Designing a nanobody against YoeB

The target was the endoribonuclease YoeB from Actinomycetes, a member of a family of bacterial toxins that cleave mRNA.

Target sequence: MSLRIVFTPHAWQEYDTWLRHDTKMARRISKLIIDVQRDPHGTGLGKPELLKGPLAGWSSRRINDEHRLIYRVRGDNLEIAACHGHYEDK

Starting nanobody: QVQLVETGGGLVQAGGSLRLSCATSGFVLALYNMGWYRQAPGKERELVASITTSGSTNYADSVKGRFTISRDNAKNTISLEMNSLKPDDTAVYYCNIILGPPGGGQNWGQGTQVTVSS

The site on YoeB comprised a helix (P9 to H21), strand residues including I70 and A81, and loop residues including L55, W58, H84 and Y87. The structures and outcomes below are model predictions, and none was tested by experiment. Numbering is sequential along each chain, with no antibody scheme applied. Substitutions always refer to the nanobody, and each variant was made from the best design so far.

1. G100S changed a CDR3 glycine with no steady target contact. The substitution probably made a better binder, according to the prediction, and was kept. S100 formed a backbone hydrogen bond to target H84, which may have steadied the loop in this design.

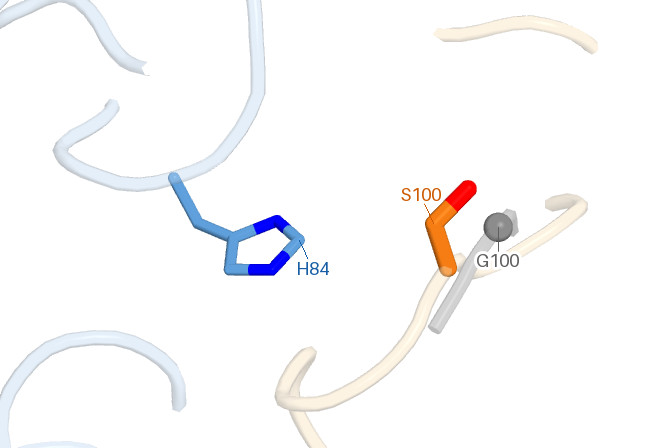
G100S beside target H84, with the old side chain gray, the new one orange and target residues blue. In every panel, a dashed line is a polar contact in that particular model; a bond that most other predictions lack is treated as absent in the text.

2. Y32F in CDR1 was combined with P102V in CDR3. Y32 had packed on target H10 and E14 and hydrogen-bonded to E14 and the A81 backbone; P102 had rested on target W18 and H84. This variant was predicted to perform far worse and was dropped. No reliable pose emerged. Losing either the tyrosine hydroxyl or the proline's rigidity could have been responsible.

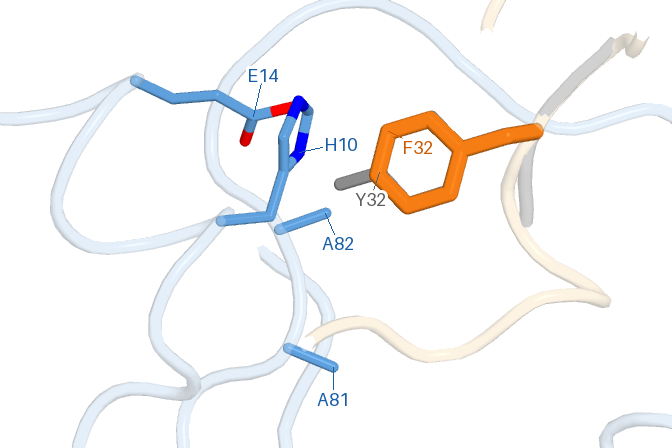
Y32F laid onto the earlier design's pose, with target H10, E14, A81 and A82.

3. Y32K alone replaced the same tyrosine, with its contacts to target H10, E14 and A81. The variant was modelled as an equally effective binder and was not adopted. K32 still packed on H10 and formed a salt bridge with E14, which plausibly compensated for the lost hydrogen bonds.

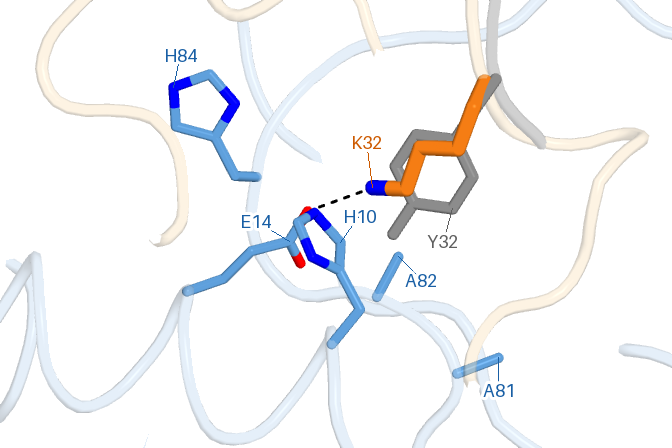
Y32K with target H10, E14, A81, A82 and H84.

4. G26D and L31Y both altered CDR1. G26 had made a backbone-to-backbone hydrogen bond with target H10, and L31 had packed on target L55, I70 and A81. In silico, the pair lowered affinity sharply, and it was discarded. The complex could not be modelled with confidence. Tyrosine may have been too bulky for the hydrophobic patch, or aspartate may have disturbed the backbone at position 26.

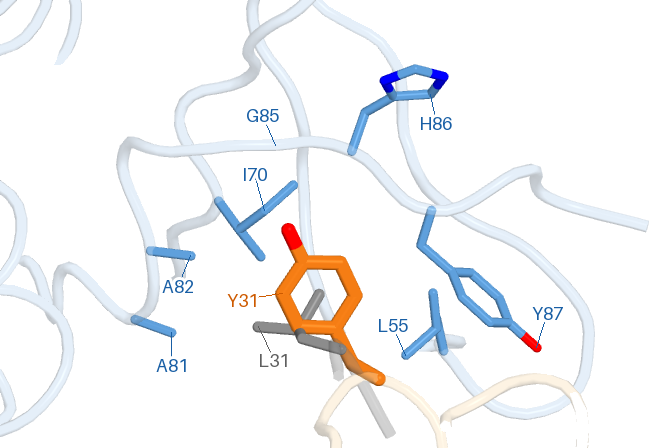
L31Y among target residues including L55, I70, A81 and Y87.

5. A30P in CDR1 came with P101F in CDR3. A30 had lain against target L55, while P101 had only grazed target H84. The prediction was a better binder, and both substitutions were carried forward. P30 packed on target P54 as well as L55, and F101 spread across target E14, T17, W18 and H84. Both plausibly buried more surface, but their contributions could not be separated.

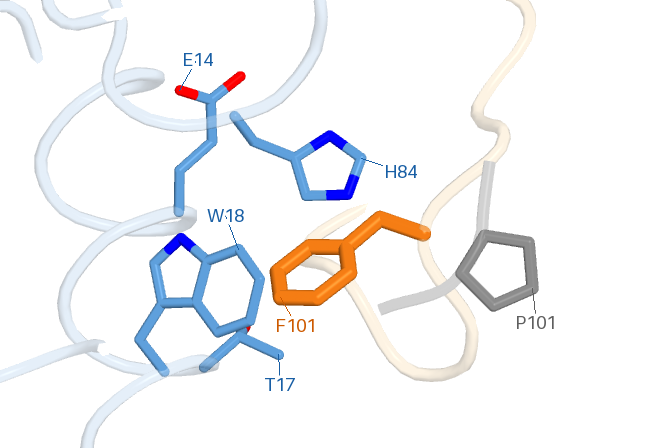
P101F with target E14, T17, W18 and H84.

6. G104L added a side chain where a CDR3 glycine had brushed target T17. The variant was computed to outperform the best design so far and took its place. L104 packed on target Q13 and E14. These residues are polar at their tips, but their carbon stems probably offered leucine a suitable surface.

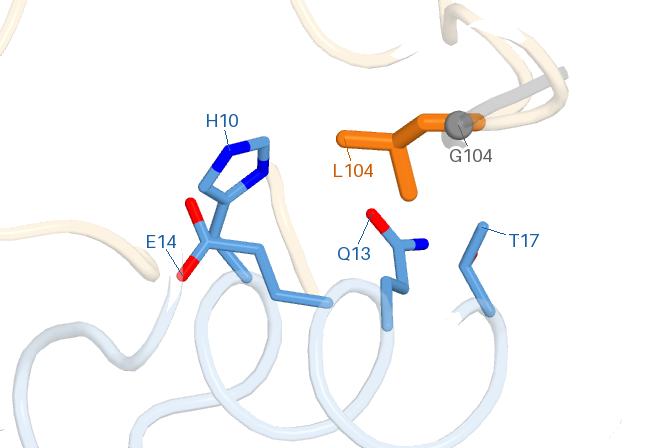
G104L with target H10, Q13, E14 and T17.

7. L31V shortened the leucine that now packed on target L55, I70, A81 and Y87. The result was predicted to be a much weaker binder and was rejected. It had no dependable pose. Valine is also hydrophobic, but it is shorter and branches nearer the backbone, so it probably could not fill this patch.

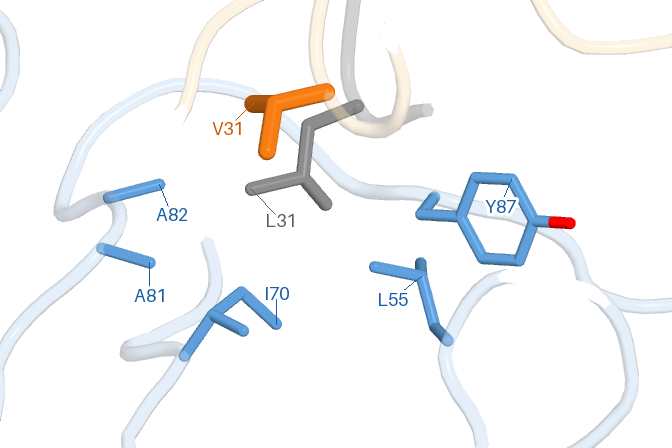
L31V laid onto the earlier design's pose, with target L55, I70, A81, A82 and Y87.

8. V28G removed the CDR1 side chain that sat on target W58 and A81. Computed affinity fell steeply, so valine stayed. The placement of the nanobody was again uncertain. Glycine presumably both gave up hydrophobic packing and loosened the loop.

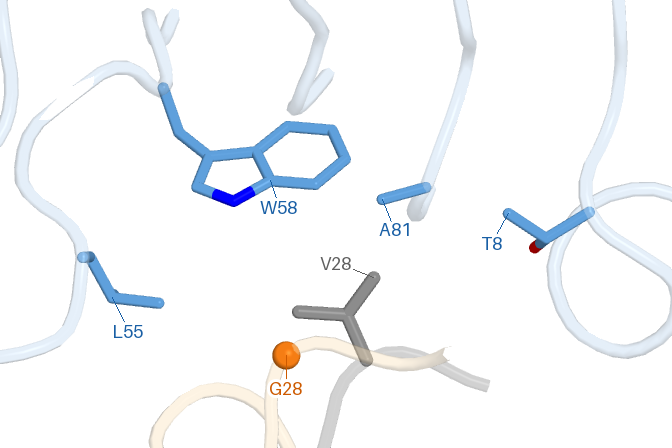
V28G with target T8, L55, W58 and A81.

9. G105P replaced a CDR3 glycine in faint contact with target Q13. This was probably a neutral change, by the prediction, and it was not kept. P105 only skimmed target Q13 and T17, suggesting that this position lay at the margin of the interface.

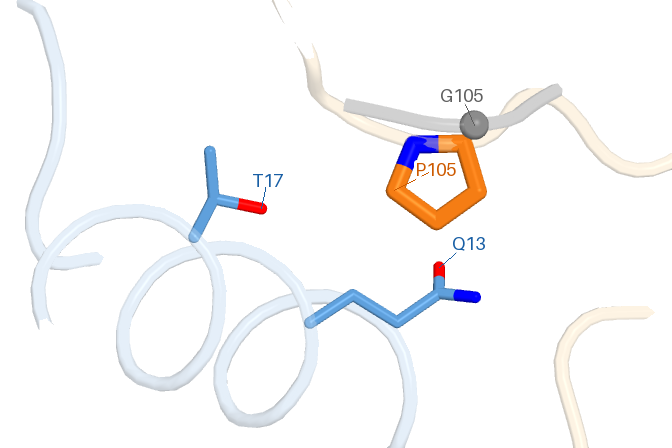
G105P with target Q13 and T17.

10. Y32L replaced the tyrosine that packed on target H10 and hydrogen-bonded to E14. Against YoeB, the variant was predicted to perform worse, and it was set aside. L32 kept the H10 contact, but nanobody T53 in CDR2 lost its packing on target Y87. Unlike tyrosine or lysine, leucine offered no polar group near the acidic E14, a likely reason for the decline.

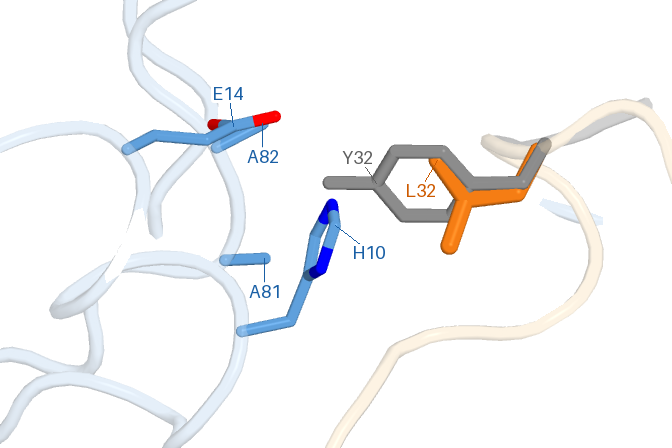
Y32L with target H10, E14, A81 and A82.

11. V28I was paired with F101P. V28 had packed on target W58 and A81, and F101 on target E14, T17, W18 and H84. The variant was modelled as a far weaker binder and was dropped. I28 retained valine's contacts and added target T8, whereas P101 merely grazed H84. Nanobody T53 also lost target Y87, and nanobody L104 lost target Q13. The missing aromatic ring seemed the likelier cause, though neither substitution was tried alone.

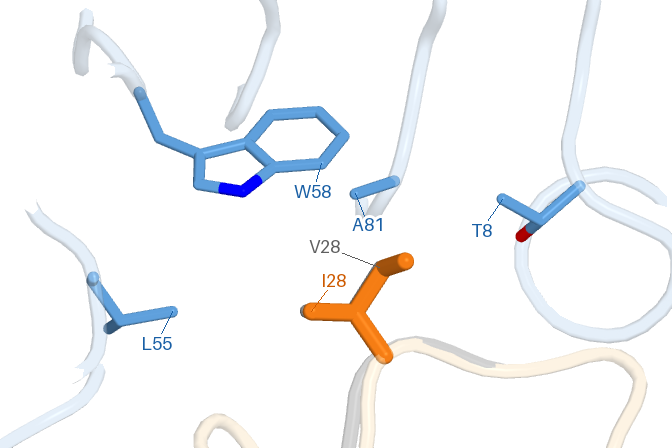
V28I with target T8, L55, W58 and A81.

12. G26K and S100Q changed the glycine bonded to the backbone of target H10 and the serine that by now only lightly touched target H84. In silico, affinity dropped greatly, and neither was retained. No trustworthy pose was found. As in variant 4, position 26 may have needed glycine's backbone freedom, but in both cases a second substitution clouded the inference.

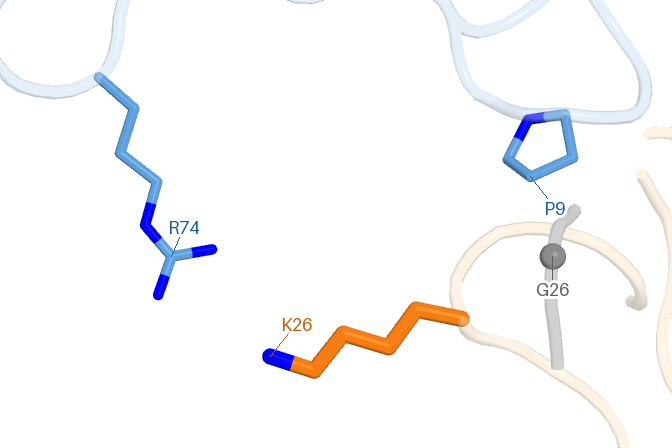
G26K laid onto the earlier design's pose, with target P9 and R74.

13. F101L and L104F exchanged two CDR3 side chains. F101 had covered target E14, T17, W18 and H84, and L104 had covered target Q13 and E14. The prediction was a much worse binder, so the exchange was rejected. F104 took over the surface that F101 had occupied, L101 kept only H84, and nanobody T53 lost target Y87. A ring on this surface apparently did not suffice when delivered from another position.

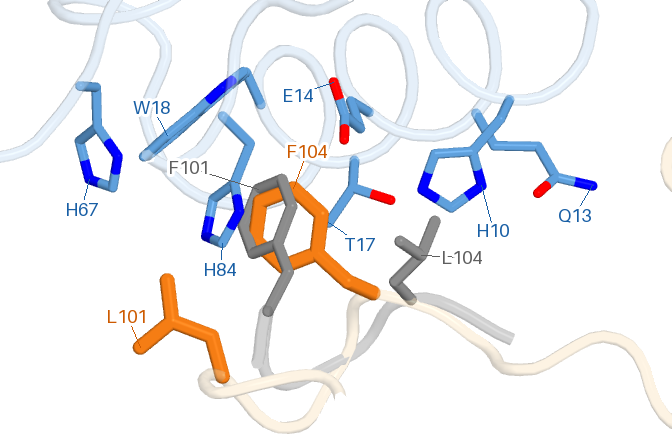
L104F and F101L with target residues including Q13, E14, T17, W18 and H84.

14. P30S came with S100G. P30 had packed on target P54 and L55, and S100 had brushed target H84. This variant was computed to perform far below the best design so far and was discarded. Neither new residue held a steady target contact, and the pose shifted. A small polar serine probably suited the nonpolar P54 and L55 poorly, although the pairing left the cause open.

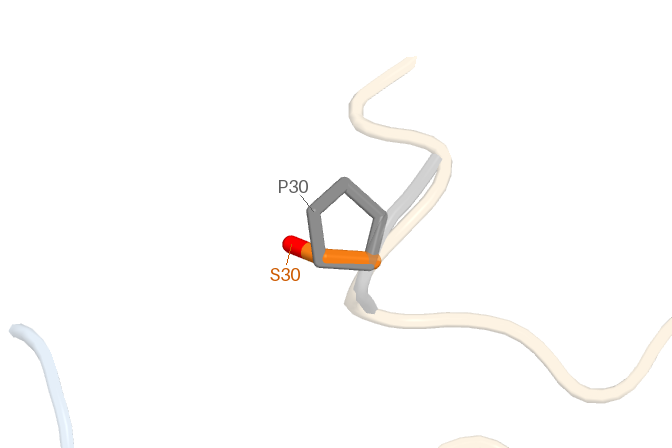
P30S, with the earlier nanobody laid onto the variant's pose.

15. L104W enlarged the leucine resting on target Q13 and E14. The variant was predicted to bind much more weakly, and leucine stayed. W104 moved onto target T17, W18 and H84, while nanobody F101 lost target E14. As in variant 13, an aromatic residue at position 104 seemed to compete for the surface used by position 101.

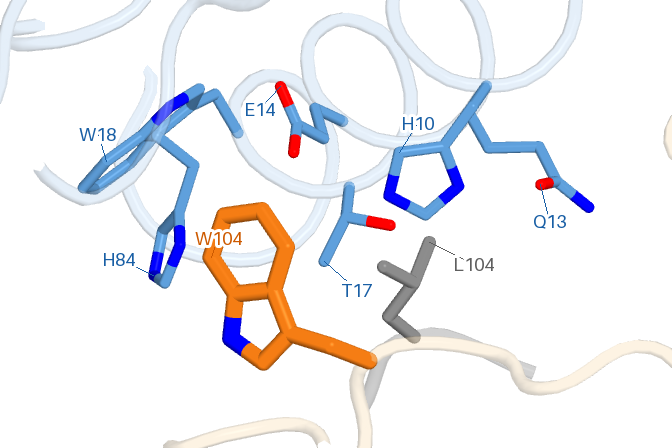
L104W with target H10, Q13, E14, T17, W18 and H84.

16. S100G alone restored the original glycine in place of the serine grazing target H84. Modelled affinity was essentially unchanged, and serine was retained. G100 touched H84 just as lightly. Serine's early advantage thus seemed to have faded as CDR3 changed around it, which pointed to P30S as the main liability in variant 14.

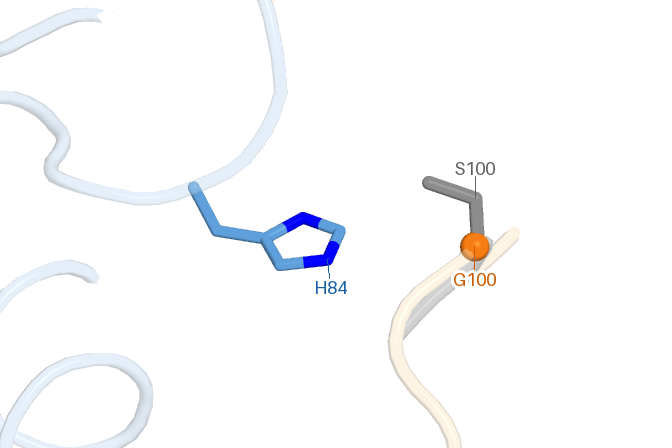
S100G with target H84.

17. P30S was combined with F101L. P30 had packed on target P54 and L55, and F101 on target E14, T17, W18 and H84. The pair was predicted to make a far worse binder and was not kept. S30 made only glancing contact with P54 and L55. L101 reached the same residues as phenylalanine, and nanobody L104 gained target T17. The weakened packing at position 30 again looked responsible, though the smaller leucine may have contributed.

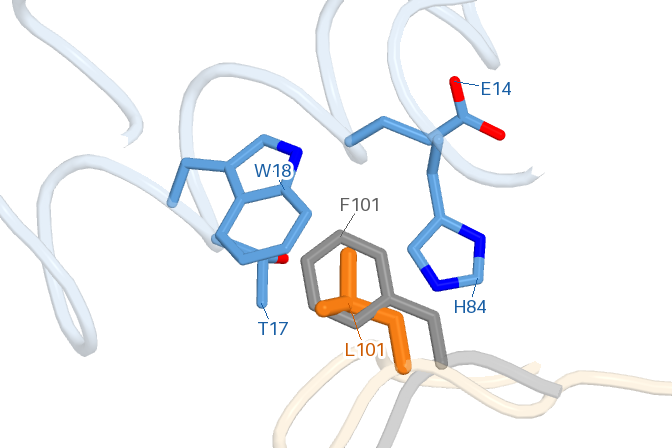
F101L with target E14, T17, W18 and H84.

18. Y32H replaced the tyrosine that packed on target H10 and hydrogen-bonded to E14. The variant was predicted to perform on par with the best design so far and was not adopted. H32 kept the H10 packing without the hydrogen bond. That bond was therefore probably dispensable; polarity may have distinguished histidine from leucine, but the contacts did not explain the difference.

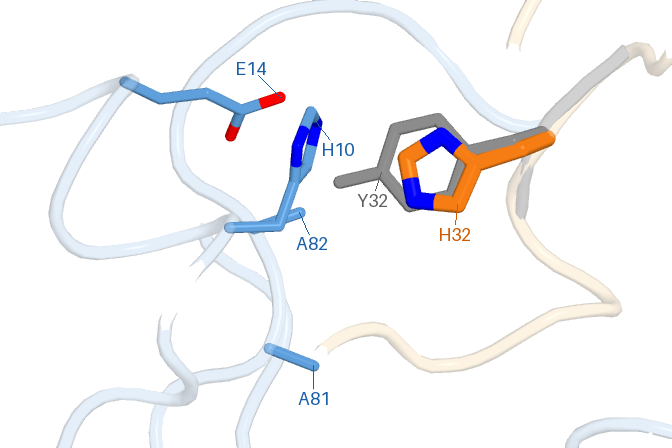
Y32H with target H10, E14, A81 and A82.

The best design overall was variant 6, carrying A30P, G100S, P101F and G104L. It had a confidently modelled interface and was predicted to bind far better than the starting nanobody.

Final sequence: QVQLVETGGGLVQAGGSLRLSCATSGFVLPLYNMGWYRQAPGKERELVASITTSGSTNYADSVKGRFTISRDNAKNTISLEMNSLKPDDTAVYYCNIILSFPGLGQNWGQGTQVTVSS

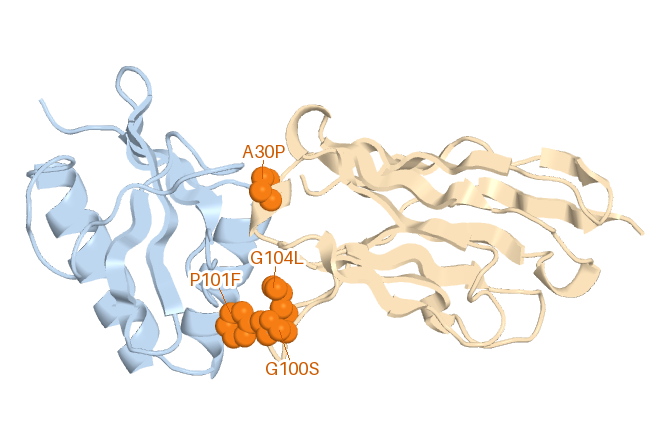
The final complex, with the target pale blue, the nanobody pale orange and side chains that differ from the start as orange spheres.

For this target, the predictions favor a hydrophobic CDR1: V28 on target W58 and A81, P30 on target P54 and L55, and L31 on target L55, I70, A81 and Y87. Nanobody V2, G26, F27, Y32 and I97 gather around target H10, with position 32 accepting tyrosine, lysine or histidine. In CDR3, the predictions favor phenylalanine at 101, across target E14, T17, W18 and H84, beside leucine at 104 on target Q13 and E14. Position 100 tolerated serine or glycine, and 105 glycine or proline.

The predictions argue against shrinking nanobody positions 28 or 31, placing leucine at 32, or putting a large aromatic residue at 104. Serine at 30, charged residues at 26 and replacements of F101 also look unfavorable, although these were tried only alongside other substitutions.